# Shaping a minibinder for an archaeal cytidyltransferase-like protein

The starting design is an 80-residue minibinder that lays a four-stranded sheet against a cytidyltransferase-like domain-containing protein from Archaea. Every structure and every verdict on binding here comes from computation, not measurement.

Target sequence: MVKVMAQGTFDILHPGHLHYLKKSKELGDELVVVIARDSRVKEKKGPYFDEEERKKMVEALDPVDEAVLGSKGDIYSTVREIDPEIITLGYDQNHDEEKVKKMAKKATDHEVNVERISGLEDYSSSNIRSS

Starting binder sequence: MKTLEKLGYEVLKIVVDGNLGTAVLRSPKGYIQTILFQQKNGELISVEVASLDKREQKKLIRDINEEVRKEILQLFKEAQ

Here is the predicted structure of the unmutated complex.
Amino acid sequence: MVKVMAQGTFDILHPGHLHYLKKSKELGDELVVVIARDSRVKEKKGPYFDEEERKKMVEALDPVDEAVLGSKGDIYSTVREIDPEIITLGYDQNHDEEKVKKMAKKATDHEVNVERISGLEDYSSSNIRSS
Amino acid sequence: MKTLEKLGYEVLKIVVDGNLGTAVLRSPKGYIQTILFQQKNGELISVEVASLDKREQKKLIRDINEEVRKEILQLFKEAQ
């Protein structure tokens, strides 16, 4: 069984999120999605949905087998608990693939593939708001 | 989204950018639901529903009829 870990805030869902999750699911047998906690969201007024709401909304999507809240401490704990074979990154995320792969190997005691999913059109909040 | 409003849905937010869009709704029973949609060449190629409640999700999927689909396509025209 190949477990894939995806991650993100997933506040107001859009088709780019669904694309990312569908492509992530295609890489394995089970897709677990890590939802960023409210304490990690730096928007001035906070997210539209709280972390429990975002978790439930994401878990309702067809490709998602399980949604969990991320660790308050660090990503290492989250990766260790999930124990994935594959971690997916969004096209516009600032994560370093090599660093994520090394951290994941230490957390799980096995090789973890890191895959960056190509995006659809840019749907970021900054592009929308600058209109 | 007038057709959905006639059925008792409340439109909370609509975001459209290029070929992608999202509508956040409150169902008649008060549940928050999200329609995620994508168009290409004037046709809807993807319509998905996310909901806090599974029964409400299924109901909204049924309520997204051909009239609603036409209204969704109109949102892309209005955003240009």

At the centre of the interface, binder L36 rests on target loop residues L13 and H14 and the adjoining P15, while binder T22 hydrogen-bonds to the backbone of target L13. Nearby, binder K13 meets target I12, binder D17 meets target Y123, and binder L20 covers target P15, L120 and Y123.

Elsewhere, binder I32 touches target F49, and binder L52 lies against target helix residues E53, K56 and M57. Binder E48 contacts target L18 and forms a salt bridge with target K22, although the target's similarly charged D62 is close.

Each step alters the best design so far, called the parent. Substitutions always refer to the binder.

## Step 1: A50->R and Q57->R

Together, A50->R and Q57->R are predicted to weaken binding. In the parent, A50 on strand 4 grazes target L13, M57 and L61, and binder Q57 on helix 2 grazes target A60. The variant cannot be placed reliably. A long, charged arginine may suit the hydrophobic patch opposite position 50 poorly, but neither substitution is tested alone.

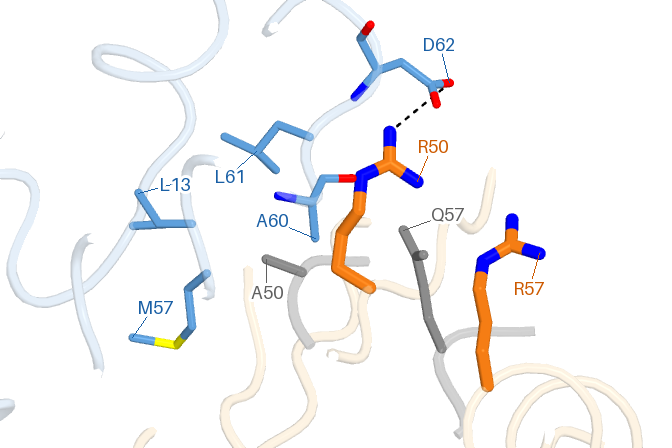
A50->R and Q57->R near target L13, M57, A60 and L61, with old side chains gray, new ones orange and target residues blue. These views use one predicted model apiece and draw its polar contacts as dashes; the discussion ignores those that don't recur across predictions.

## Step 2: G21->L and Q57->F

The variant with G21->L and Q57->F is a poorer predicted binder. Binder G21, on strand 2, lies just within reach of target P15 and Y123. Leucine might crowd that space, while phenylalanine removes a polar group near target A60. Without a dependable pose, both explanations are tentative.

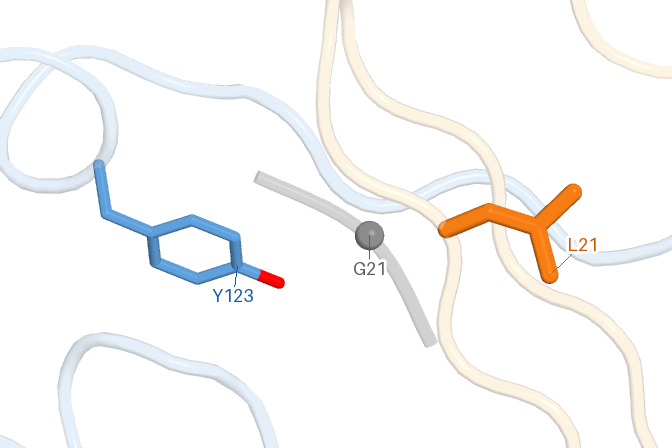
G21->L beside target Y123.

## Step 3: T22->M and A50->F

Predicted binding weakens with T22->M and A50->F. Methionine lacks the hydroxyl through which binder T22, on strand 2, can bond to the backbone of target L13, and phenylalanine needs far more room than alanine. Either could explain why no clear binding arrangement emerges.

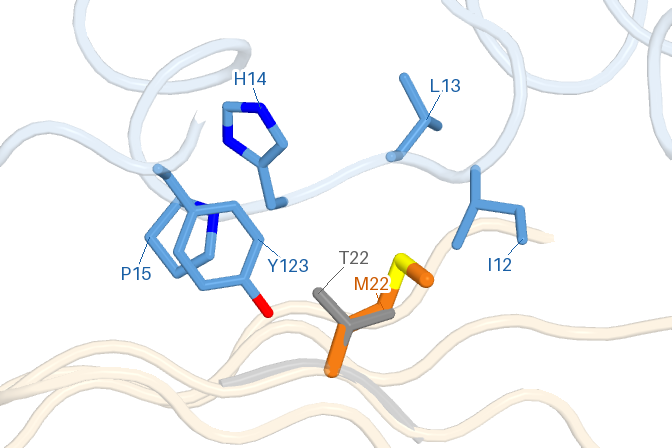
T22->M laid onto the parent's pose, near target I12, L13, H14 and P15.

## Step 4: L20->F and T22->I

Combining L20->F with T22->I gives a poorer predicted binder. Both sit on strand 2, where the first enlarges the side chain facing target P15, L120 and Y123, and the second removes the hydrogen-bonding hydroxyl. Leaving the target backbone without a partner is a plausible cost, though the variant's placement is uncertain.

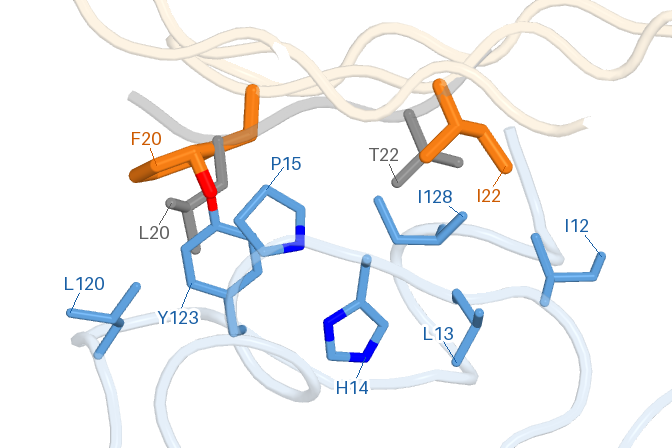
L20->F and T22->I among target L13, P15, L120 and Y123.

## Step 5: G21->F and Q38->Y

G21->F and Q38->Y are predicted to weaken binding. Binder Q38, on strand 3, has no consistent target contact, and the variant yields no trustworthy pose. This second setback with a large residue at binder position 21 suggests limited room there, although both cases include another substitution.

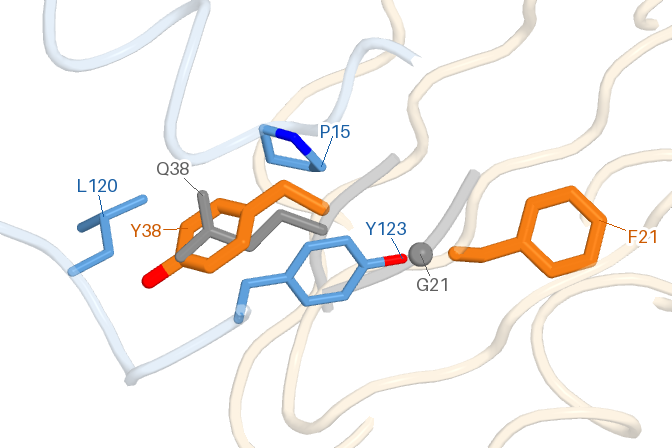
G21->F and Q38->Y overlaid on the parent's pose, with target P15, L120 and Y123.

## Step 6: L36->F and E48->I

With L36->F and E48->I, the design is a poorer predicted binder, so the starting sequence remains the parent. A rigid ring on strand 3 may fit badly against target L13, H14 and P15, and isoleucine on strand 4 cannot keep the salt bridge to target K22. The modelled complex is too uncertain to distinguish these possibilities.

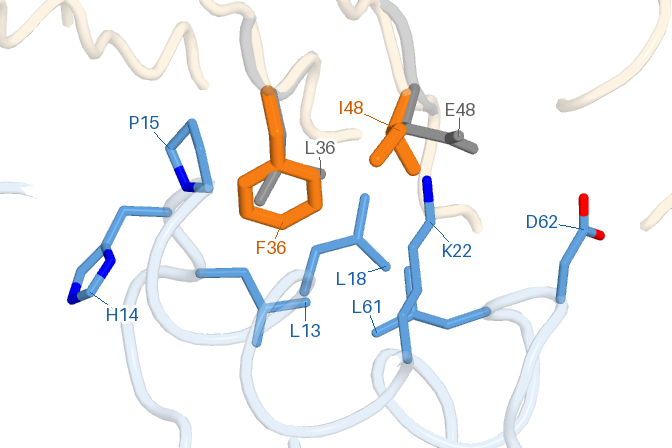
L36->F and E48->I superimposed on the parent's pose, near target L13, P15, L18 and K22.

## Step 7: L36->I and L52->T

The pair L36->I and L52->T is predicted to strengthen binding greatly. Binder I36 keeps the contacts with target L13, H14 and P15 and adds target L18. In a binder loop, the smaller T52 stays against target K56 and M57 but leaves E53.

Contacts also appear elsewhere: binder V24 meets target F49, and binder Q57 hydrogen-bonds to the backbone of target A60. Both new side chains branch close to the backbone, and their shapes may let the whole binder settle more snugly. The credit belongs to the pair, and both are carried forward.

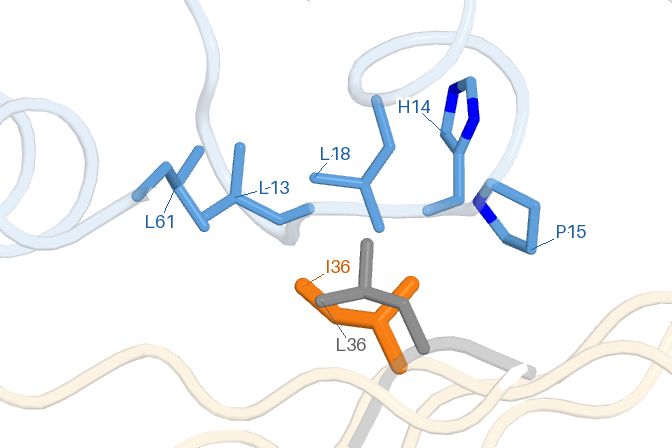
L36->I against target L13, H14, P15 and L18.

## Step 8: L20->F and A50->V

L20->F with A50->V leaves predicted binding essentially unchanged. Binder F20 adds target Y123 to the current parent's contacts, binder V50 reaches target L61 as well as M57, and binder V15 meets target I12. However, binder T52 loses target M57, and binder Q57 loses its hydrogen bond. The gains and losses appear to cancel, and the parent is kept.

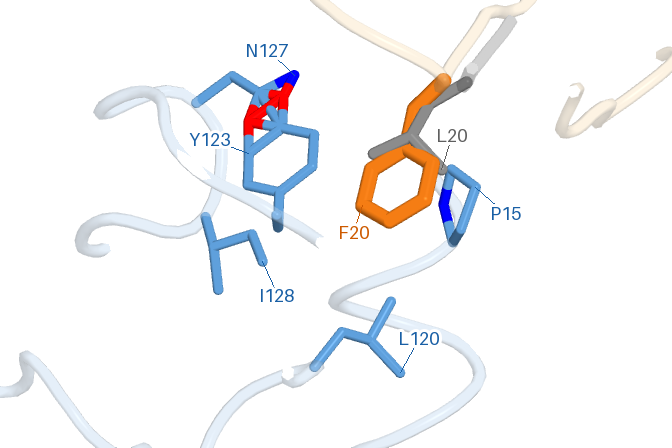
L20->F beside target P15, L120 and Y123.

## Step 9: I32->L

On its own, I32->L makes a better predicted binder. This strand 3 residue still contacts target F49 and now also reaches target E53. Leucine is the same size as isoleucine but branches farther from the backbone, so the gain probably reflects shape. L32 joins the parent.

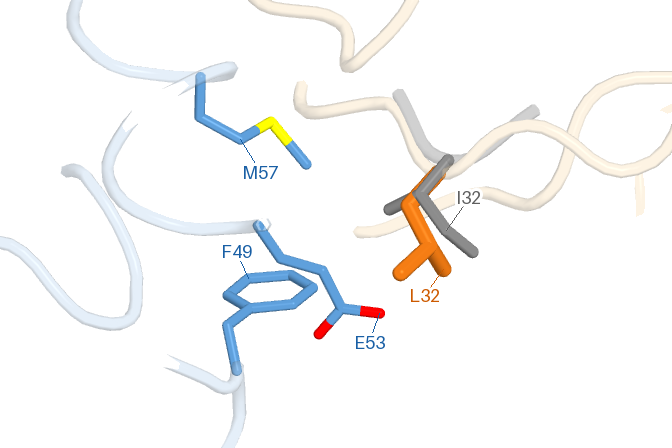
I32->L with target F49, E53 and M57.

## Step 10: N19->G and E48->Y

N19->G and E48->Y together weaken predicted binding. Binder Y48 still lies against target L18, but a hydrogen bond replaces the salt bridge to target K22. Glycine gives up a marginal contact with target D122 and may loosen its binder loop. Either the lost charge pairing or the added flexibility could be responsible.

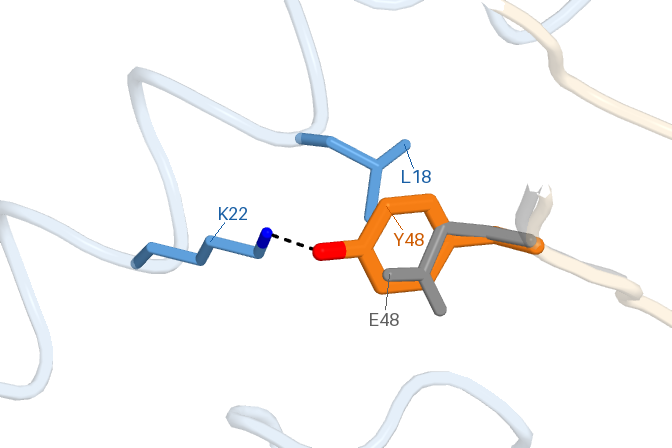
E48->Y facing target L18 and K22.

## Step 11: L12->Y and D17->Y

Introducing L12->Y and D17->Y produces a far poorer predicted binder. In the parent, these strand 1 residues only brush target Y48 and I128, respectively, and neither tyrosine finds a lasting partner. Such small contact changes do not explain so large a decline.

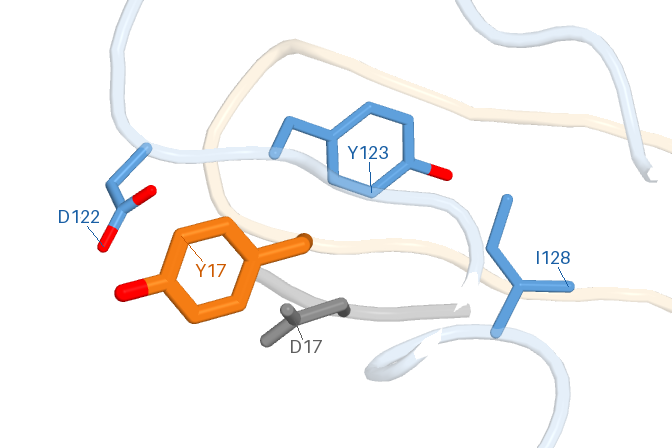
D17->Y near target D122, Y123 and I128.

## Step 12: K13->Y and A50->I

K13->Y and A50->I are predicted to weaken binding sharply. Binder K13, on strand 1, lies against target I12 and Y48 in the parent, and binder A50 against target M57. Bulkier replacements may disturb these fits, but the variant has no reliable pose to inspect.

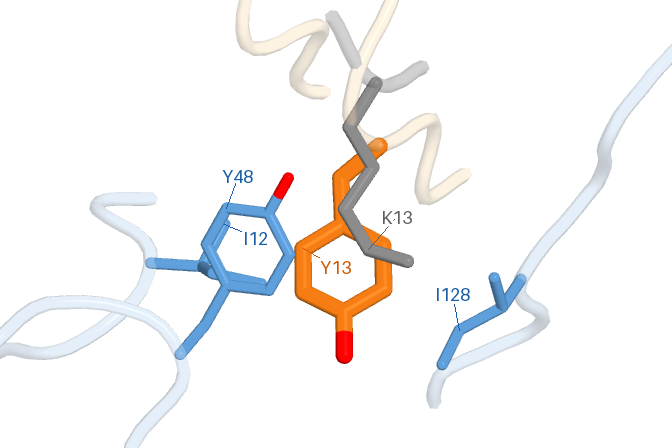
K13->Y beside target I12, Y48 and I128.

## Step 13: S51->I

The single substitution S51->I gives a much poorer predicted binder. Binder S51, on strand 4, only skims target K56, M57 and A60, and the variant cannot be positioned with confidence. A small polar residue may be what allows the sheet to approach this target helix. Light contact evidently does not make a position free to vary.

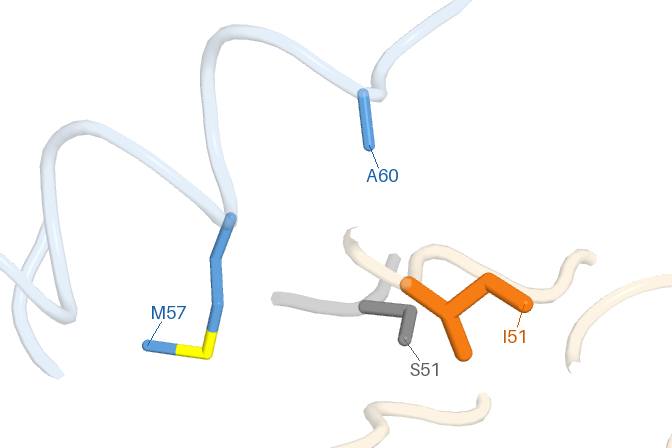
S51->I next to target M57 and A60.

## Step 14: L20->Q and E48->R

Predicted binding becomes far weaker with L20->Q and E48->R. The parent's L20 spans target P15, L120, D122 and Y123, of which glutamine keeps only P15. Binder R48 still touches target L18, but its positive charge cannot pair with target K22. A new contact between binder Q38 and target P15 apparently falls short of offsetting these losses.

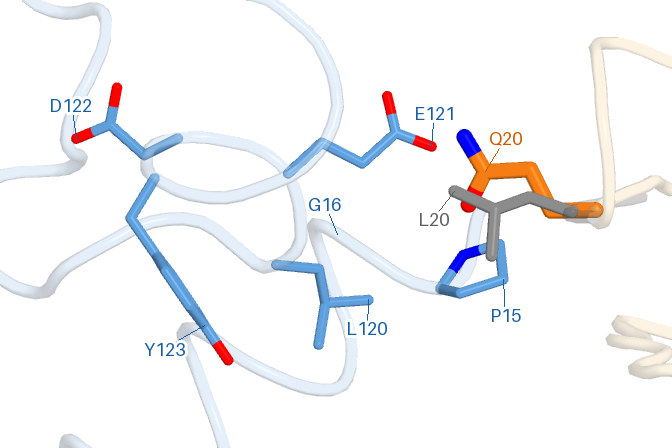
L20->Q among target P15, L120, D122 and Y123.

## Step 15: T22->H

T22->H alone is predicted to weaken binding greatly. Histidine rests on target H14 and P15, giving up threonine's contact with target I12 and its bond to the backbone of target L13. The effects spread: binder K13 trades target I12 and Y48 for S131, binder V24 loses target F49, and binder E48 nears the negative target D62. Although binder T34 gains target L13, the ring seems to shift the sheet unfavorably.

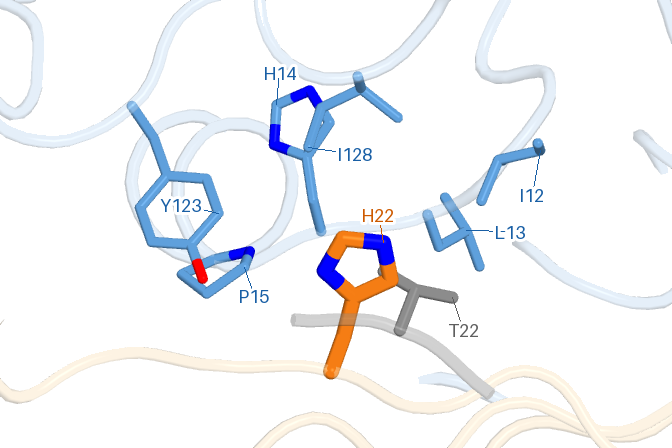
T22->H alongside target I12, L13, H14 and P15.

## Step 16: K13->I and L20->Y

The variant carrying K13->I and L20->Y is a far poorer predicted binder. Both new side chains retain their predecessors' target partners, and the only loss is between binder T22 and target I12. The contacts offer little explanation for a decline this large.

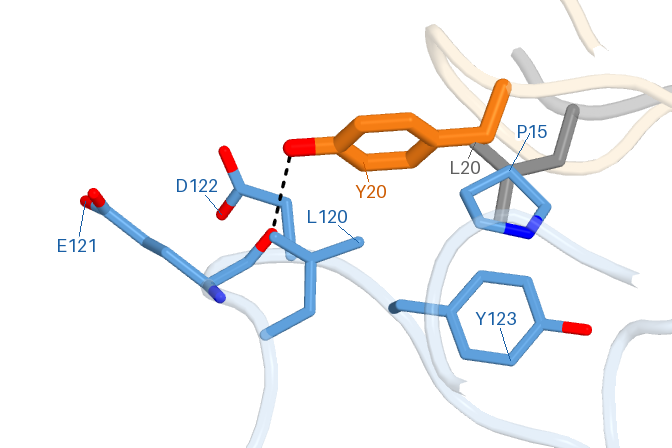
L20->Y with target P15, L120, D122 and Y123.

## Step 17: T22->V and T34->Q

With T22->V and T34->Q, predicted binding stays about level, and the parent is retained. Valine keeps the contact with target I12 but cannot bond to the backbone of target L13. On strand 3, binder T34 only grazes target L13, F49 and M57, whereas glutamine lies against all three and supplies its own bond to that backbone. Binder L20 loses target Y123. One polar side chain may be standing in for another.

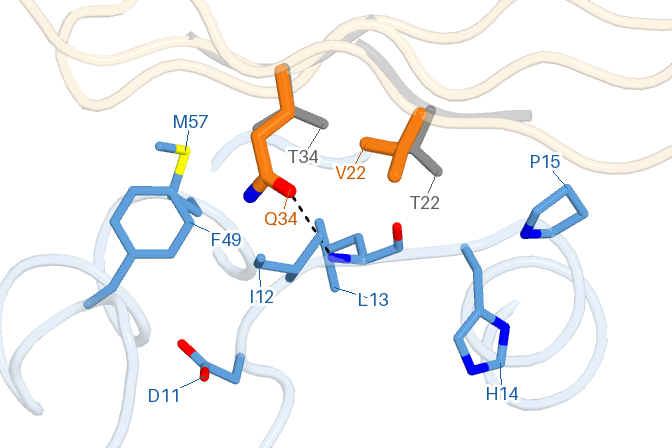
T22->V and T34->Q around target I12, L13, F49 and M57.

## Step 18: T22->V and A50->I

Pairing T22->V with A50->I is predicted to weaken binding severely. Binder V22 makes only glancing contacts, and nothing replaces its lost hydrogen bond. Binder I50 adds target L61, but binder I36 loses target L13, and binder E48 loses both target L18 and the salt bridge. The contrast with step 17 fits compensation by glutamine there, crowding by isoleucine here, or both.

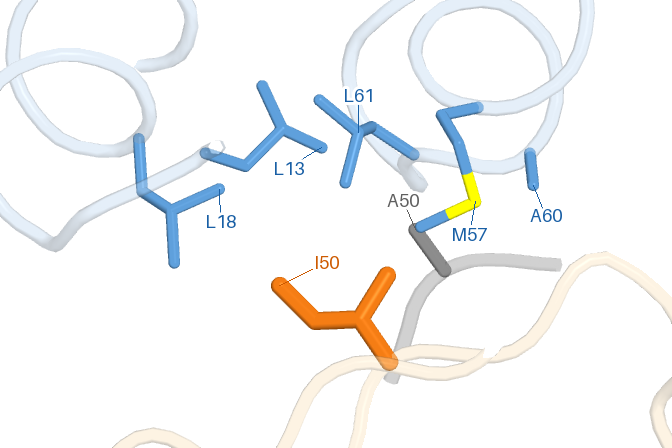
A50->I facing target L13, L18, M57 and L61.

## Step 19: V15->I and T34->N

V15->I and T34->N yield a better predicted binder, and both are kept. Binder N34 lies against target L13 and M57 and hydrogen-bonds to the L13 backbone, while binder T22 keeps its own bond. T22 also shifts its packing from target I12 to H14, binder V24 picks up target I12, and binder K13 leaves target Y48.

Neither valine nor isoleucine at binder position 15, on strand 1, holds a steady target contact. The added hydrogen bond is therefore the likelier cause, though the two substitutions are not separated.

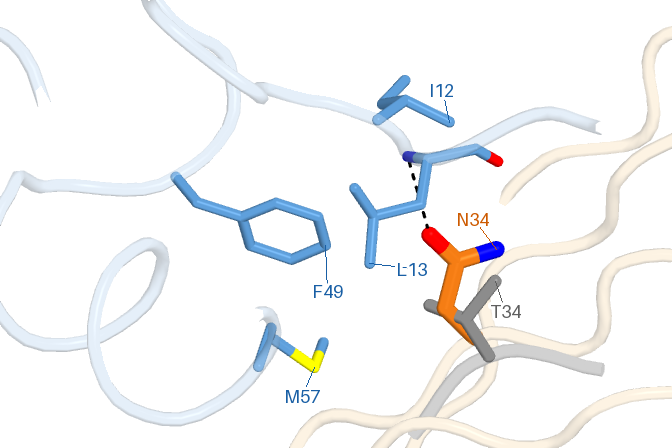
T34->N near target I12, L13, F49 and M57.

## The resulting design and what the target favors

The best design comes from step 19 and carries V15->I, I32->L, T34->N, L36->I and L52->T. It is a far better predicted binder than the start, with a confidently modelled interface.

Final binder sequence: MKTLEKLGYEVLKIIVDGNLGTAVLRSPKGYLQNIIFQQKNGELISVEVASTDKREQKKLIRDINEEVRKEILQLFKEAQ

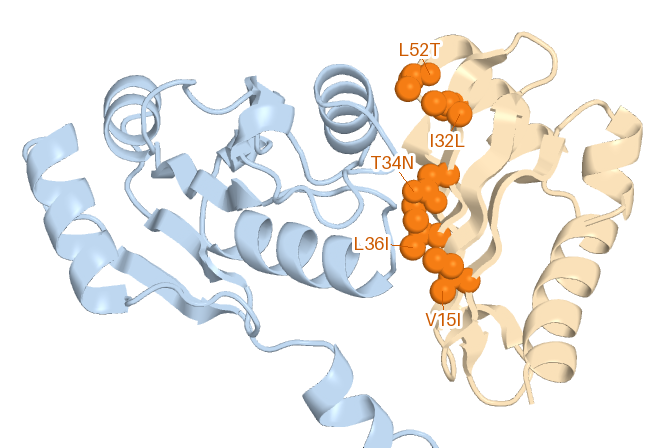
The whole final complex, with the target pale blue, the binder pale orange and side chains that differ from the start as orange spheres.

The predictions favor compact polar partners for the backbone of target L13, supplied by binder T22 and N34. Around them, they favor medium-sized aliphatic side chains: binder I36 against target L13, H14, P15 and L18, binder L20 against target P15 and L120, and binder V24 and L32 against target F49.

Along the target helix bearing M57, small binder residues A50, S51 and T52 fit well, and binder Q57 bonds to the backbone of target A60. Binder K13 covers target I12, and binder E48 provides a negative charge for target K22.

The predictions argue most directly against histidine at binder position 22 and isoleucine at 51. Paired substitutions also caution against large residues at 21 or 50, removing the acid at 48, and leaving the target L13 backbone unpartnered. No variant with an added aromatic ring improves on its parent, so the modelled target appears to reward modest changes of shape and well-placed hydrogen bonds over extra bulk.